The site on this acyl carrier protein from Candidatus Accumulibacter posed a problem of mixed chemistry: exposed hydrophobic side chains lay among carboxylates, so an antibody Fv had to cover the former without stranding the latter. All structures here were computed, as was every judgement that a mutation strengthened, weakened or preserved binding.

Target: MNELFALIAAALKLPPSAIEPGTSMKNTPAWDSLAHMELIIGIEDRYQVILDADEIADMSSVASIITQLAKRGLVDDAA

Starting Fv: VH: QVQLVQSGAEVKKPGASVKVSCKASGYTFTESFISWVRQAPGQGLEWMGWIFPYSGRTNYAQKLQGRVTMTTDTSTSTAYMELRSLRSDDTAVYYCARSLLDLYSYLDLWGRGTLVTVSS VL: DIQMTQSPSSVSASVGDRVTITCRASQGISKYLAWYQQKPGKAPKLLIYAADNLQSGVPSRFSGSGSGTDFTLTISSLQPEDFATYYCQQQYTRPYTFGGGTKVEIK

Co-folded model of the target and the binder:
């Protein structure tokens, strides 16, 4: 879990303290389309997975990213 | 005008390498993906992989893993695809194509293609 | 890998005919499918994205439909300039595989 938050912070170019489950594309200006695609690709690379289009579409918040990765058994869903 | 301009045709011997260039103009190079697609003579289309110029991250078709390298030079808005250890069945037209961020593999802009011929 | 099966492999039709081309995915791909047109000696051109959205600048006689595994490209009234090979491509998961193509020939 700490690795995921660090990955998200790095992709968004934000301090780790700015990352919490409620952090989303809607409430975070740094989370634009470029940062989003970098984040998605970074997740695929870090966890060695290929995300399908439905999973990617559901990954617009930290909470939803945790949910999608937990469905694959890659993180704990109780983040 | 929005376009992708590819380097010219190449003739190579088996075992050699080829590097094809693809220069983007008329749009922001780092705000899209560049995919490479090839087509053997008289055959269908084969997706080779893509590169995200924003970060330089790549994904290659498993069939080509280990033989292909995709790179970019953002200062010249140019993508490159290098294919090593060429075989005769690598003879094809090689296309670069752009996809937009929201639909990152729908290829809405294509280069003219670069014919690479591999023969003894 | 998701296999994309196009049918027919070729069709010969007259100007004004309605032409239907099908594409079947080996597993569900929702609506993540594109159609391309390729004329001889030219690069492919995007016609339809997300199964049924017409790309800007594409004539309205082209339409797409389907979801899941079965998809259709329809040309409502074939024109001489529609002589080409048509490819589907799934966009659901990598590798983003193409169908084998359907060659449309004008009688």
């Amino acid at each position: 879990m700490n690795e995921l938050f660090a990955l998200i912070a790095a992709a968004l170019k934000l301090p780790p303290s700015a990352i919490e489950p409620g952090t989303s594309m809607k409430n975070t200006p740094a989370w634009d389309s470029l940062a989003h695609m970098e984040l998605i690709i970074g997740i695929e690379d870090r966890y060695q997975v290929i995300l399908d289009a439905d999973e990617i579409a559901d990954m617009s918040s930290v909470a939803s990213i945790i949910t999608q990765l937990a469905k694959r058994g890659l993180v704990d869903d109780a983040a | 005008q929005v376009q992708l301009v590819q380097s010219g045709a190449e003739v190579k011997k088996p075992g050699a390498s080829v590097k094809v260039s693809c220069k983007a103009s008329g749009y922001t190079f780092t705000e899209s993906f560049i995919s490479w697609v090839r087509q053997a003579p008289g055959q269908g289309l084969e997706w080779m992989g893509w590169i995200f110029p924003y970060s330089g991250r790549t994904n290659y078709a498993q069939k080509l893993q280990g033989r292909v390298t995709m790179t970019t030079d953002t200062s010249t808005s140019t993508a490159y695809m290098e294919l090593r250890s060429l075989r005769s069945d690598d003879t094809a037209v090689y296309y670069c194509a752009r996809s937009l961020l929201d639909l990152y593999s729908y290829l809405d802009l294509w280069g003219r293609g670069t014919l690479v011929t591999v023969s003894s | 890998d998701i296999q994309m099966t196009q049918s027919p492999s070729s069709v010969s039709a007259s100007v004004g005919d309605r032409v239907t081309i099908t594409c079947r995915a080996s597993q569900g791909i929702s609506k993540y499918l594109a159609w391309y047109q390729q004329k001889p000696g030219k690069a492919p051109k995007l016609l339809i994205y997300a199964a049924d959205n017409l790309q800007s600048g594409v004539p309205s006689r082209f339409s797409g439909s389907g979801s899941g595994t079965d998809f259709t490209l329809t040309i409502s009234s074939l024109q001489p300039e529609d002589f080409a090979t048509y490819y589907c491509q799934q966009q659901y998961t990598r590798p983003y595989t193409f169908g084998g193509g359907t060659k449309v020939e004008i009688k």

Numbering is sequential along each chain. Binder residues are marked HC or LC, and unmarked ones belong to the target.

The first design combined HC Asn59Glu, HC Leu101Val and LC Tyr32Asp. HC Asn59 had grazed Glu44, HC Leu101 had packed against Ser33, Leu34 and Met37, and LC Tyr32 had touched Ala53 and hydrogen-bonded to Asp54. Under these mutations, predicted binding was far worse, with no reliable pose. Two new carboxylates near acidic residues may have been repelled, though neither was tested alone.

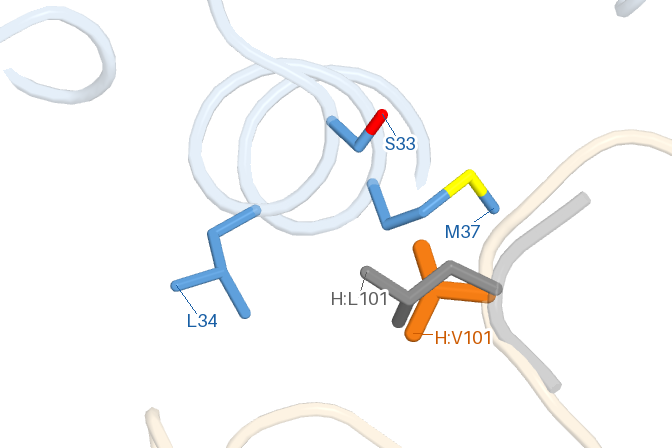
HC Leu101Val laid onto the earlier pose by Ser33, Leu34 and Met37, with the old side chain gray, the new orange and target residues blue. Throughout, dashed lines are the polar contacts of just the one model drawn; a bond that most other predictions lack is treated as absent in the text.

Next came HC Phe52Tyr, HC Tyr54Trp and LC Arg94Phe. HC Phe52 had covered Leu34, Met37, Glu38 and Ile41, HC Tyr54 had met Leu34 and Glu38, and LC Arg94 had paired with Glu44 and touched Ile50. The changes badly hurt modelled binding, and no convincing complex emerged. Removing the salt bridge and crowding the helix were both plausible causes.

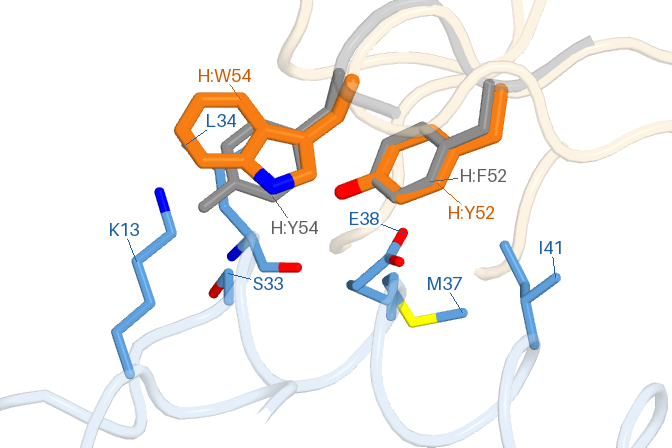
HC Tyr54Trp and HC Phe52Tyr laid onto the earlier pose near Leu34, Met37, Glu38 and Ile41.

HC Ser55His, HC Asn59Val and HC Leu101Met replaced a hydrogen-bond partner of Glu38, a marginal neighbour of Glu44 and the leucine against Met37. Together they sharply lowered predicted affinity. Without a trustworthy pose, contacts could not explain why.

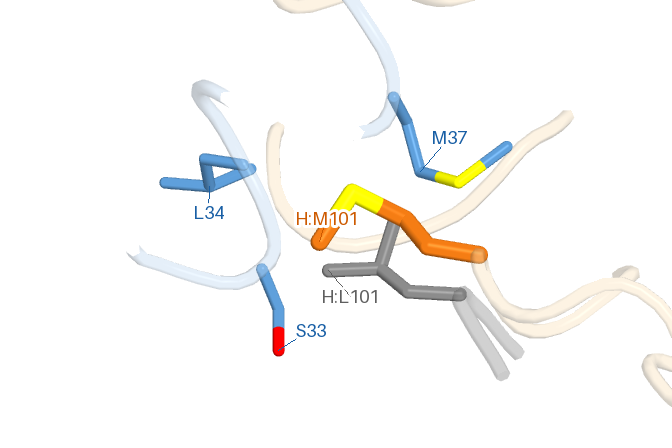
HC Leu101Met laid onto the earlier pose beside Ser33, Leu34 and Met37.

LC Tyr96Phe removed a hydroxyl from a CDR3 residue with no steady target contact. It was predicted to make the Fv a stronger binder than the start, and this design became the running best. The phenylalanine made no steady contact either, so any benefit was presumably indirect, perhaps through loop packing.

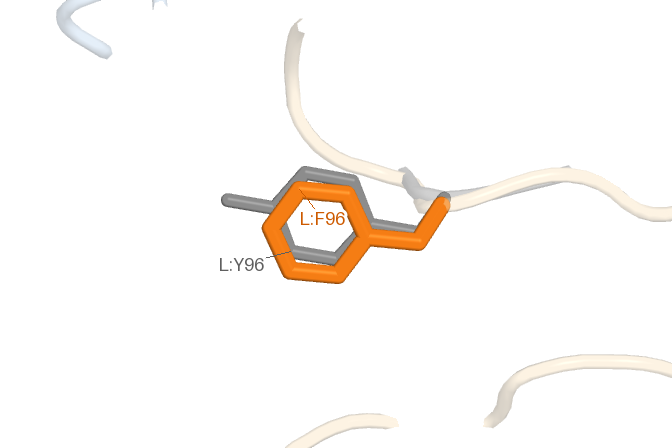
LC Tyr96Phe, with no target residue close enough to be drawn.

Onto that went HC Leu101Ile, LC Thr93Met and LC Arg94Lys, at positions that had contacted Ser33, Leu34 and Met37; Asp52; and Glu44 and Ile50, respectively. With these, computed binding was better, and all three were carried forward in the new running best. Each new residue kept its predecessor's partners, including the Glu44 salt bridge. The fit may have improved subtly, but the contacts did not show where.

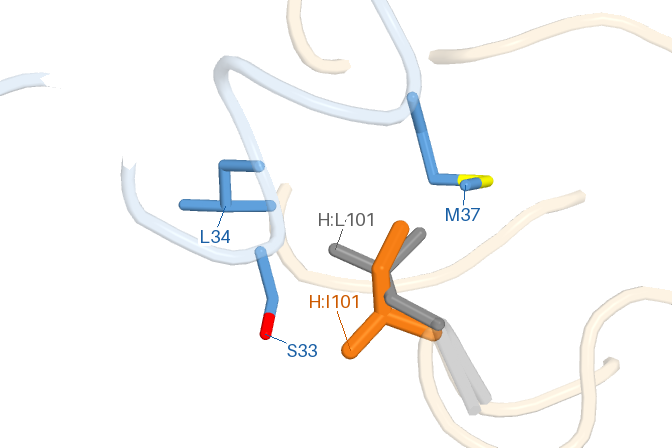
HC Leu101Ile beside Ser33, Leu34 and Met37.

LC Tyr92Asn altered a residue that, in the running best, packed against and hydrogen-bonded to both Asp52 and Asp54, while its backbone bonded to that of Ala53. The change hurt predicted binding. Asparagine kept the backbone link and hydrogen-bonded to the Ala53 main chain, but lost both aspartates. LC Tyr32 picked up Asp54, apparently too little to replace the ring and hydroxyl.

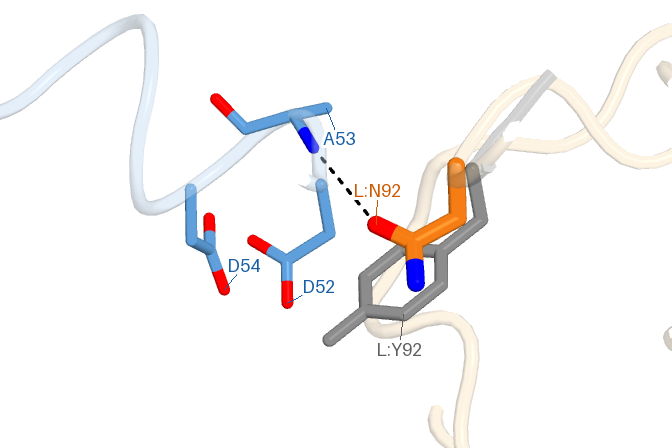
LC Tyr92Asn beside Asp52, Ala53 and Asp54.

HC Ile101Leu restored the original residue where isoleucine had packed against Ser33, Leu34 and Met37. It left expected affinity about unchanged, and the running best kept isoleucine. Leucine touched the same three residues, so either isomer seemed to suit this patch. That suggested the earlier gain had come from LC Met93, LC Lys94 or both.

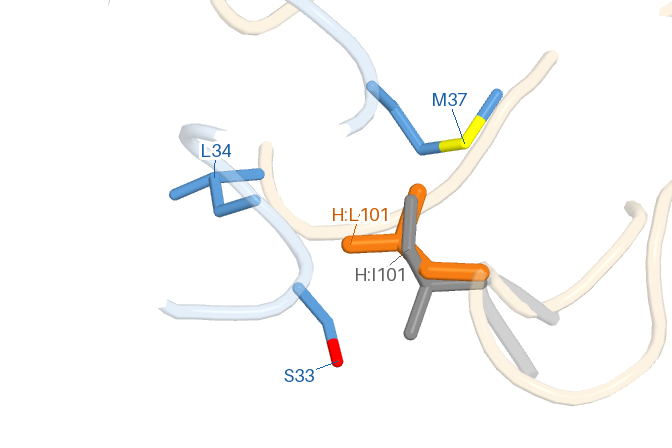
HC Ile101Leu against Ser33, Leu34 and Met37.

The same HC Ile101Leu was then joined by HC Asp102Ile and LC Lys94Arg. HC Asp102 had only brushed Ser33, whereas LC Lys94 had engaged Glu44 and Ile50. This design was predicted to bind less tightly than the running best. The leucine and arginine preserved their positions' contacts, while HC Ile102 made no steady one. Since leucine alone had been neutral, suspicion fell on the other two mutations.

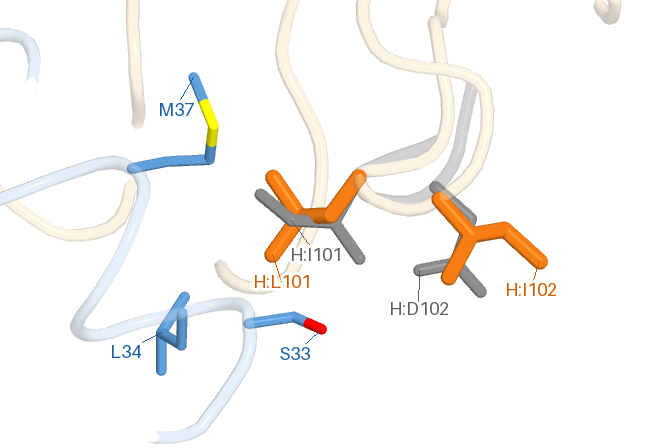
HC Ile101Leu and HC Asp102Ile, with Ser33, Leu34 and Met37.

LC Tyr92Ala reduced the side chain spanning Asp52 and Asp54 to a methyl. Under this mutation, modelled binding was far worse. Only the backbone hydrogen bond to Ala53 survived. Taken with the asparagine result, this argued that the tyrosine's value lay in its side chain, a ring to pack on the aspartates and a hydroxyl to donate to a carboxylate.

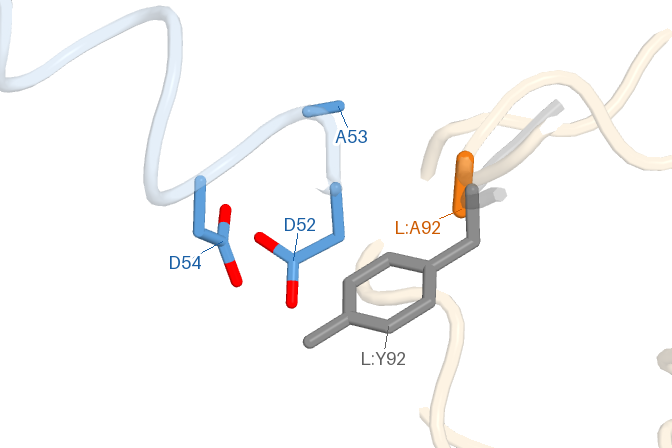
LC Tyr92Ala beside Asp52, Ala53 and Asp54.

LC Tyr32Trp enlarged a neighbouring ring that had rested on Ala53. The change weakened computed binding. Tryptophan retained Ala53 and gained a hydrogen bond to Asp54, but LC Tyr92 lost its own bond to that residue. The indole seemed to have displaced an existing interaction, with no net benefit.

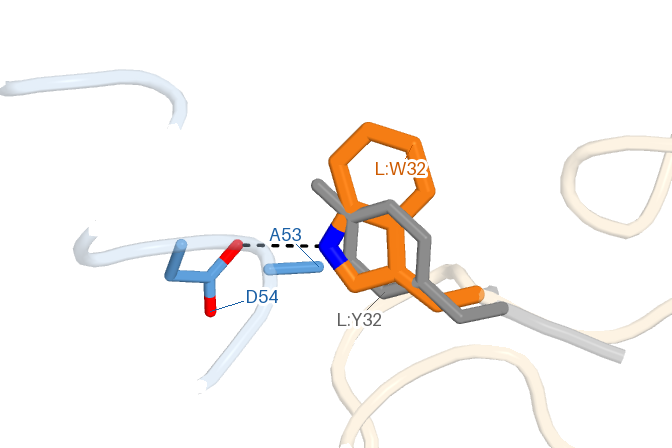
LC Tyr32Trp next to Ala53 and Asp54.

Another design combined HC Thr30Tyr, HC Tyr54Trp and HC Ile101Trp. HC Thr30 had scarcely reached Leu34, HC Tyr54 had lain on Leu34 and Glu38, and HC Ile101 on Ser33, Leu34 and Met37. The trio lowered predicted affinity. HC Tyr30 now packed on Leu34, but HC Trp54 lost Glu38 and HC Trp101 merely skimmed Ser33. The indoles were probably too bulky to settle against the helix, though no mutation could be singled out.

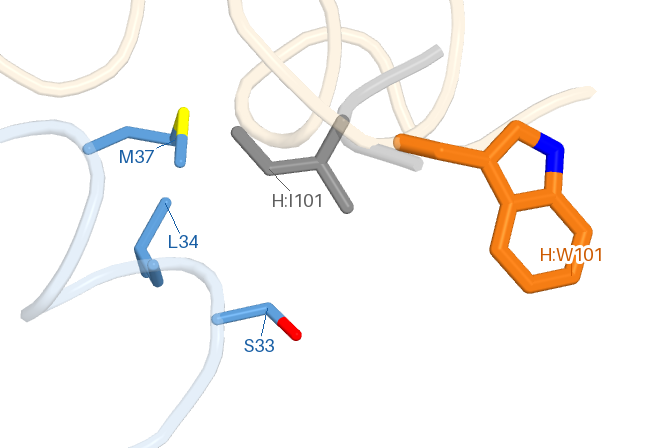
HC Ile101Trp by Ser33, Leu34 and Met37.

HC Phe33Met, LC Ser30Phe and LC Tyr92Leu changed a ring on Met37 and Ile41, a serine just within reach of Asp54, and the tyrosine bridging the aspartates. The result was expected to bind much more weakly than the running best, and had no dependable pose. Leucine could not supply the tyrosine's side-chain hydrogen bonds, although the other mutations may also have contributed.

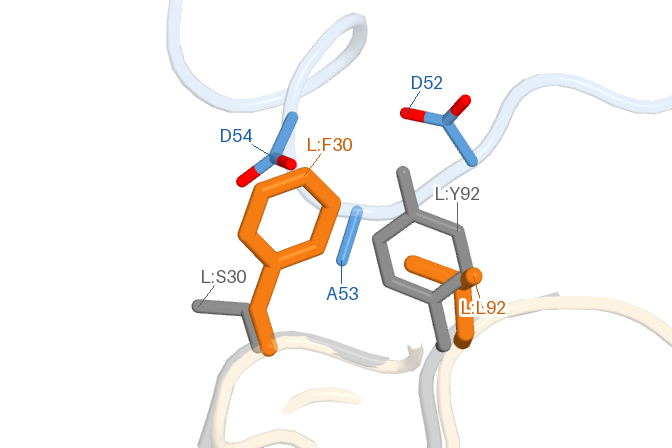
LC Tyr92Leu and LC Ser30Phe laid onto the earlier pose near Asp52, Ala53 and Asp54.

HC Ser55Glu, HC Ile101Thr and HC Asp102Glu followed, affecting the hydrogen bond to Glu38, the packing around Met37 and a slight contact with Ser33. With them, predicted binding was far poorer. The Fv adopted a different pose, HC Glu55 bonding to Ser17 while HC Thr101 and HC Glu102 grazed Asn2. A carboxylate facing Glu38, together with reduced hydrophobic packing, could have disfavored the original site.

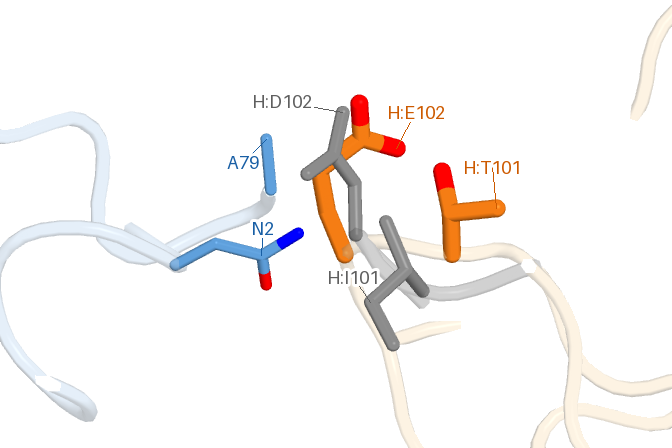
HC Ile101Thr and HC Asp102Glu, with the old binder laid onto the new pose near Asn2 and Ala79.

HC Phe52Tyr was then paired with the reversions LC Met93Thr and LC Lys94Arg. The old residues had contacted Leu34, Met37, Glu38 and Ile41; Asp52; and Glu44 and Ile50, respectively. These changes hurt modelled binding. HC Tyr52 exchanged packing on Leu34 for a hydrogen bond to its backbone, while the LC contacts persisted. Undoing the earlier LC mutations might have sufficed, so the hydroxyl's own effect remained uncertain.

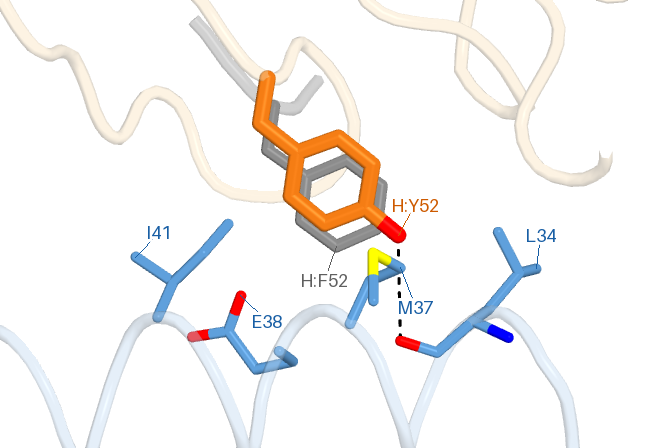
HC Phe52Tyr against Leu34, Met37, Glu38 and Ile41.

HC Phe33Arg, HC Phe52Leu and HC Tyr54Phe altered three rings that together covered Leu34, Met37, Glu38 and Ile41. They cut predicted affinity severely, leaving no credible docking arrangement. Placing a charge against Met37 and Ile41 while shrinking the adjacent side chain probably disrupted the hydrophobic centre.

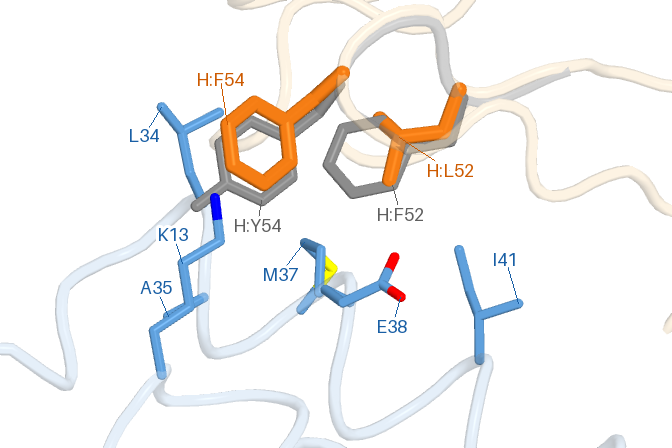
HC Phe52Leu and HC Tyr54Phe laid onto the earlier pose around Leu34, Met37, Glu38 and Ile41.

HC Ser55Arg put a long cation where serine had hydrogen-bonded to Glu38. It was predicted to make the Fv a weaker binder than the running best. Arginine nevertheless packed on Glu38, formed a salt bridge with it and bonded to the Ala10 backbone, so contacts alone did not explain the loss. HC Arg57 already paired with Glu38, and a second cation may not have repaid its desolvation.

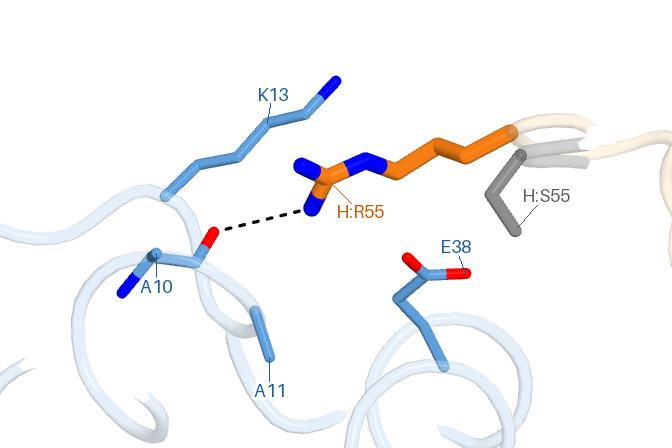
HC Ser55Arg near Ala10, Lys13 and Glu38.

The best design overall therefore carried HC Leu101Ile, LC Thr93Met, LC Arg94Lys and LC Tyr96Phe. It was predicted to bind better than the start, with moderate confidence in the modelled interface.

Final Fv: VH: QVQLVQSGAEVKKPGASVKVSCKASGYTFTESFISWVRQAPGQGLEWMGWIFPYSGRTNYAQKLQGRVTMTTDTSTSTAYMELRSLRSDDTAVYYCARSLIDLYSYLDLWGRGTLVTVSS VL: DIQMTQSPSSVSASVGDRVTITCRASQGISKYLAWYQQKPGKAPKLLIYAADNLQSGVPSRFSGSGSGTDFTLTISSLQPEDFATYYCQQQYMKPFTFGGGTKVEIK

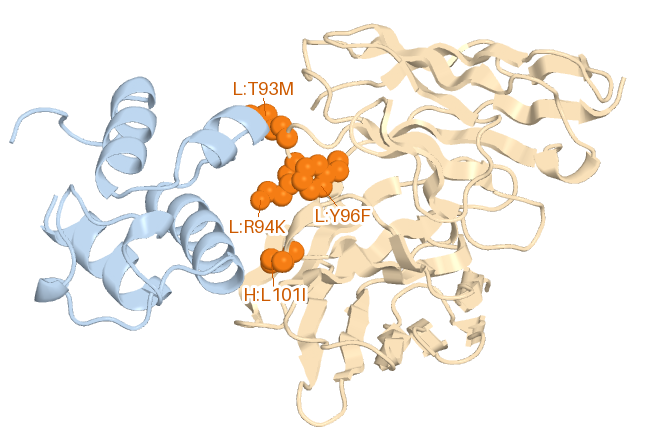
The whole final complex, with the target pale blue, the binder pale orange and side chains differing from the start as orange spheres.

Overall, the predictions favored hydrophobic cover for Leu34, Met37 and Ile41: aromatic rings at HC 33, 52, 54 and 104, and leucine or isoleucine at HC 101, though only the last position was varied alone. Around that patch they favored particular partners for the acids: a small hydrogen-bond donor at HC 55 for Glu38, arginine at HC 57 for Glu38 and Asp45, a cation at LC 94 for Glu44, and, most clearly, tyrosine at LC 92 for Asp52 and Asp54. They preferred LC Met93 and LC Lys94 as a pair, and phenylalanine at LC 96, off the contact surface. They disfavored shrinking LC Tyr92 or enlarging LC Tyr32 or HC Ser55 and, on the weaker evidence of combined mutations, adding carboxylates near the target's own or forcing tryptophan against the helix.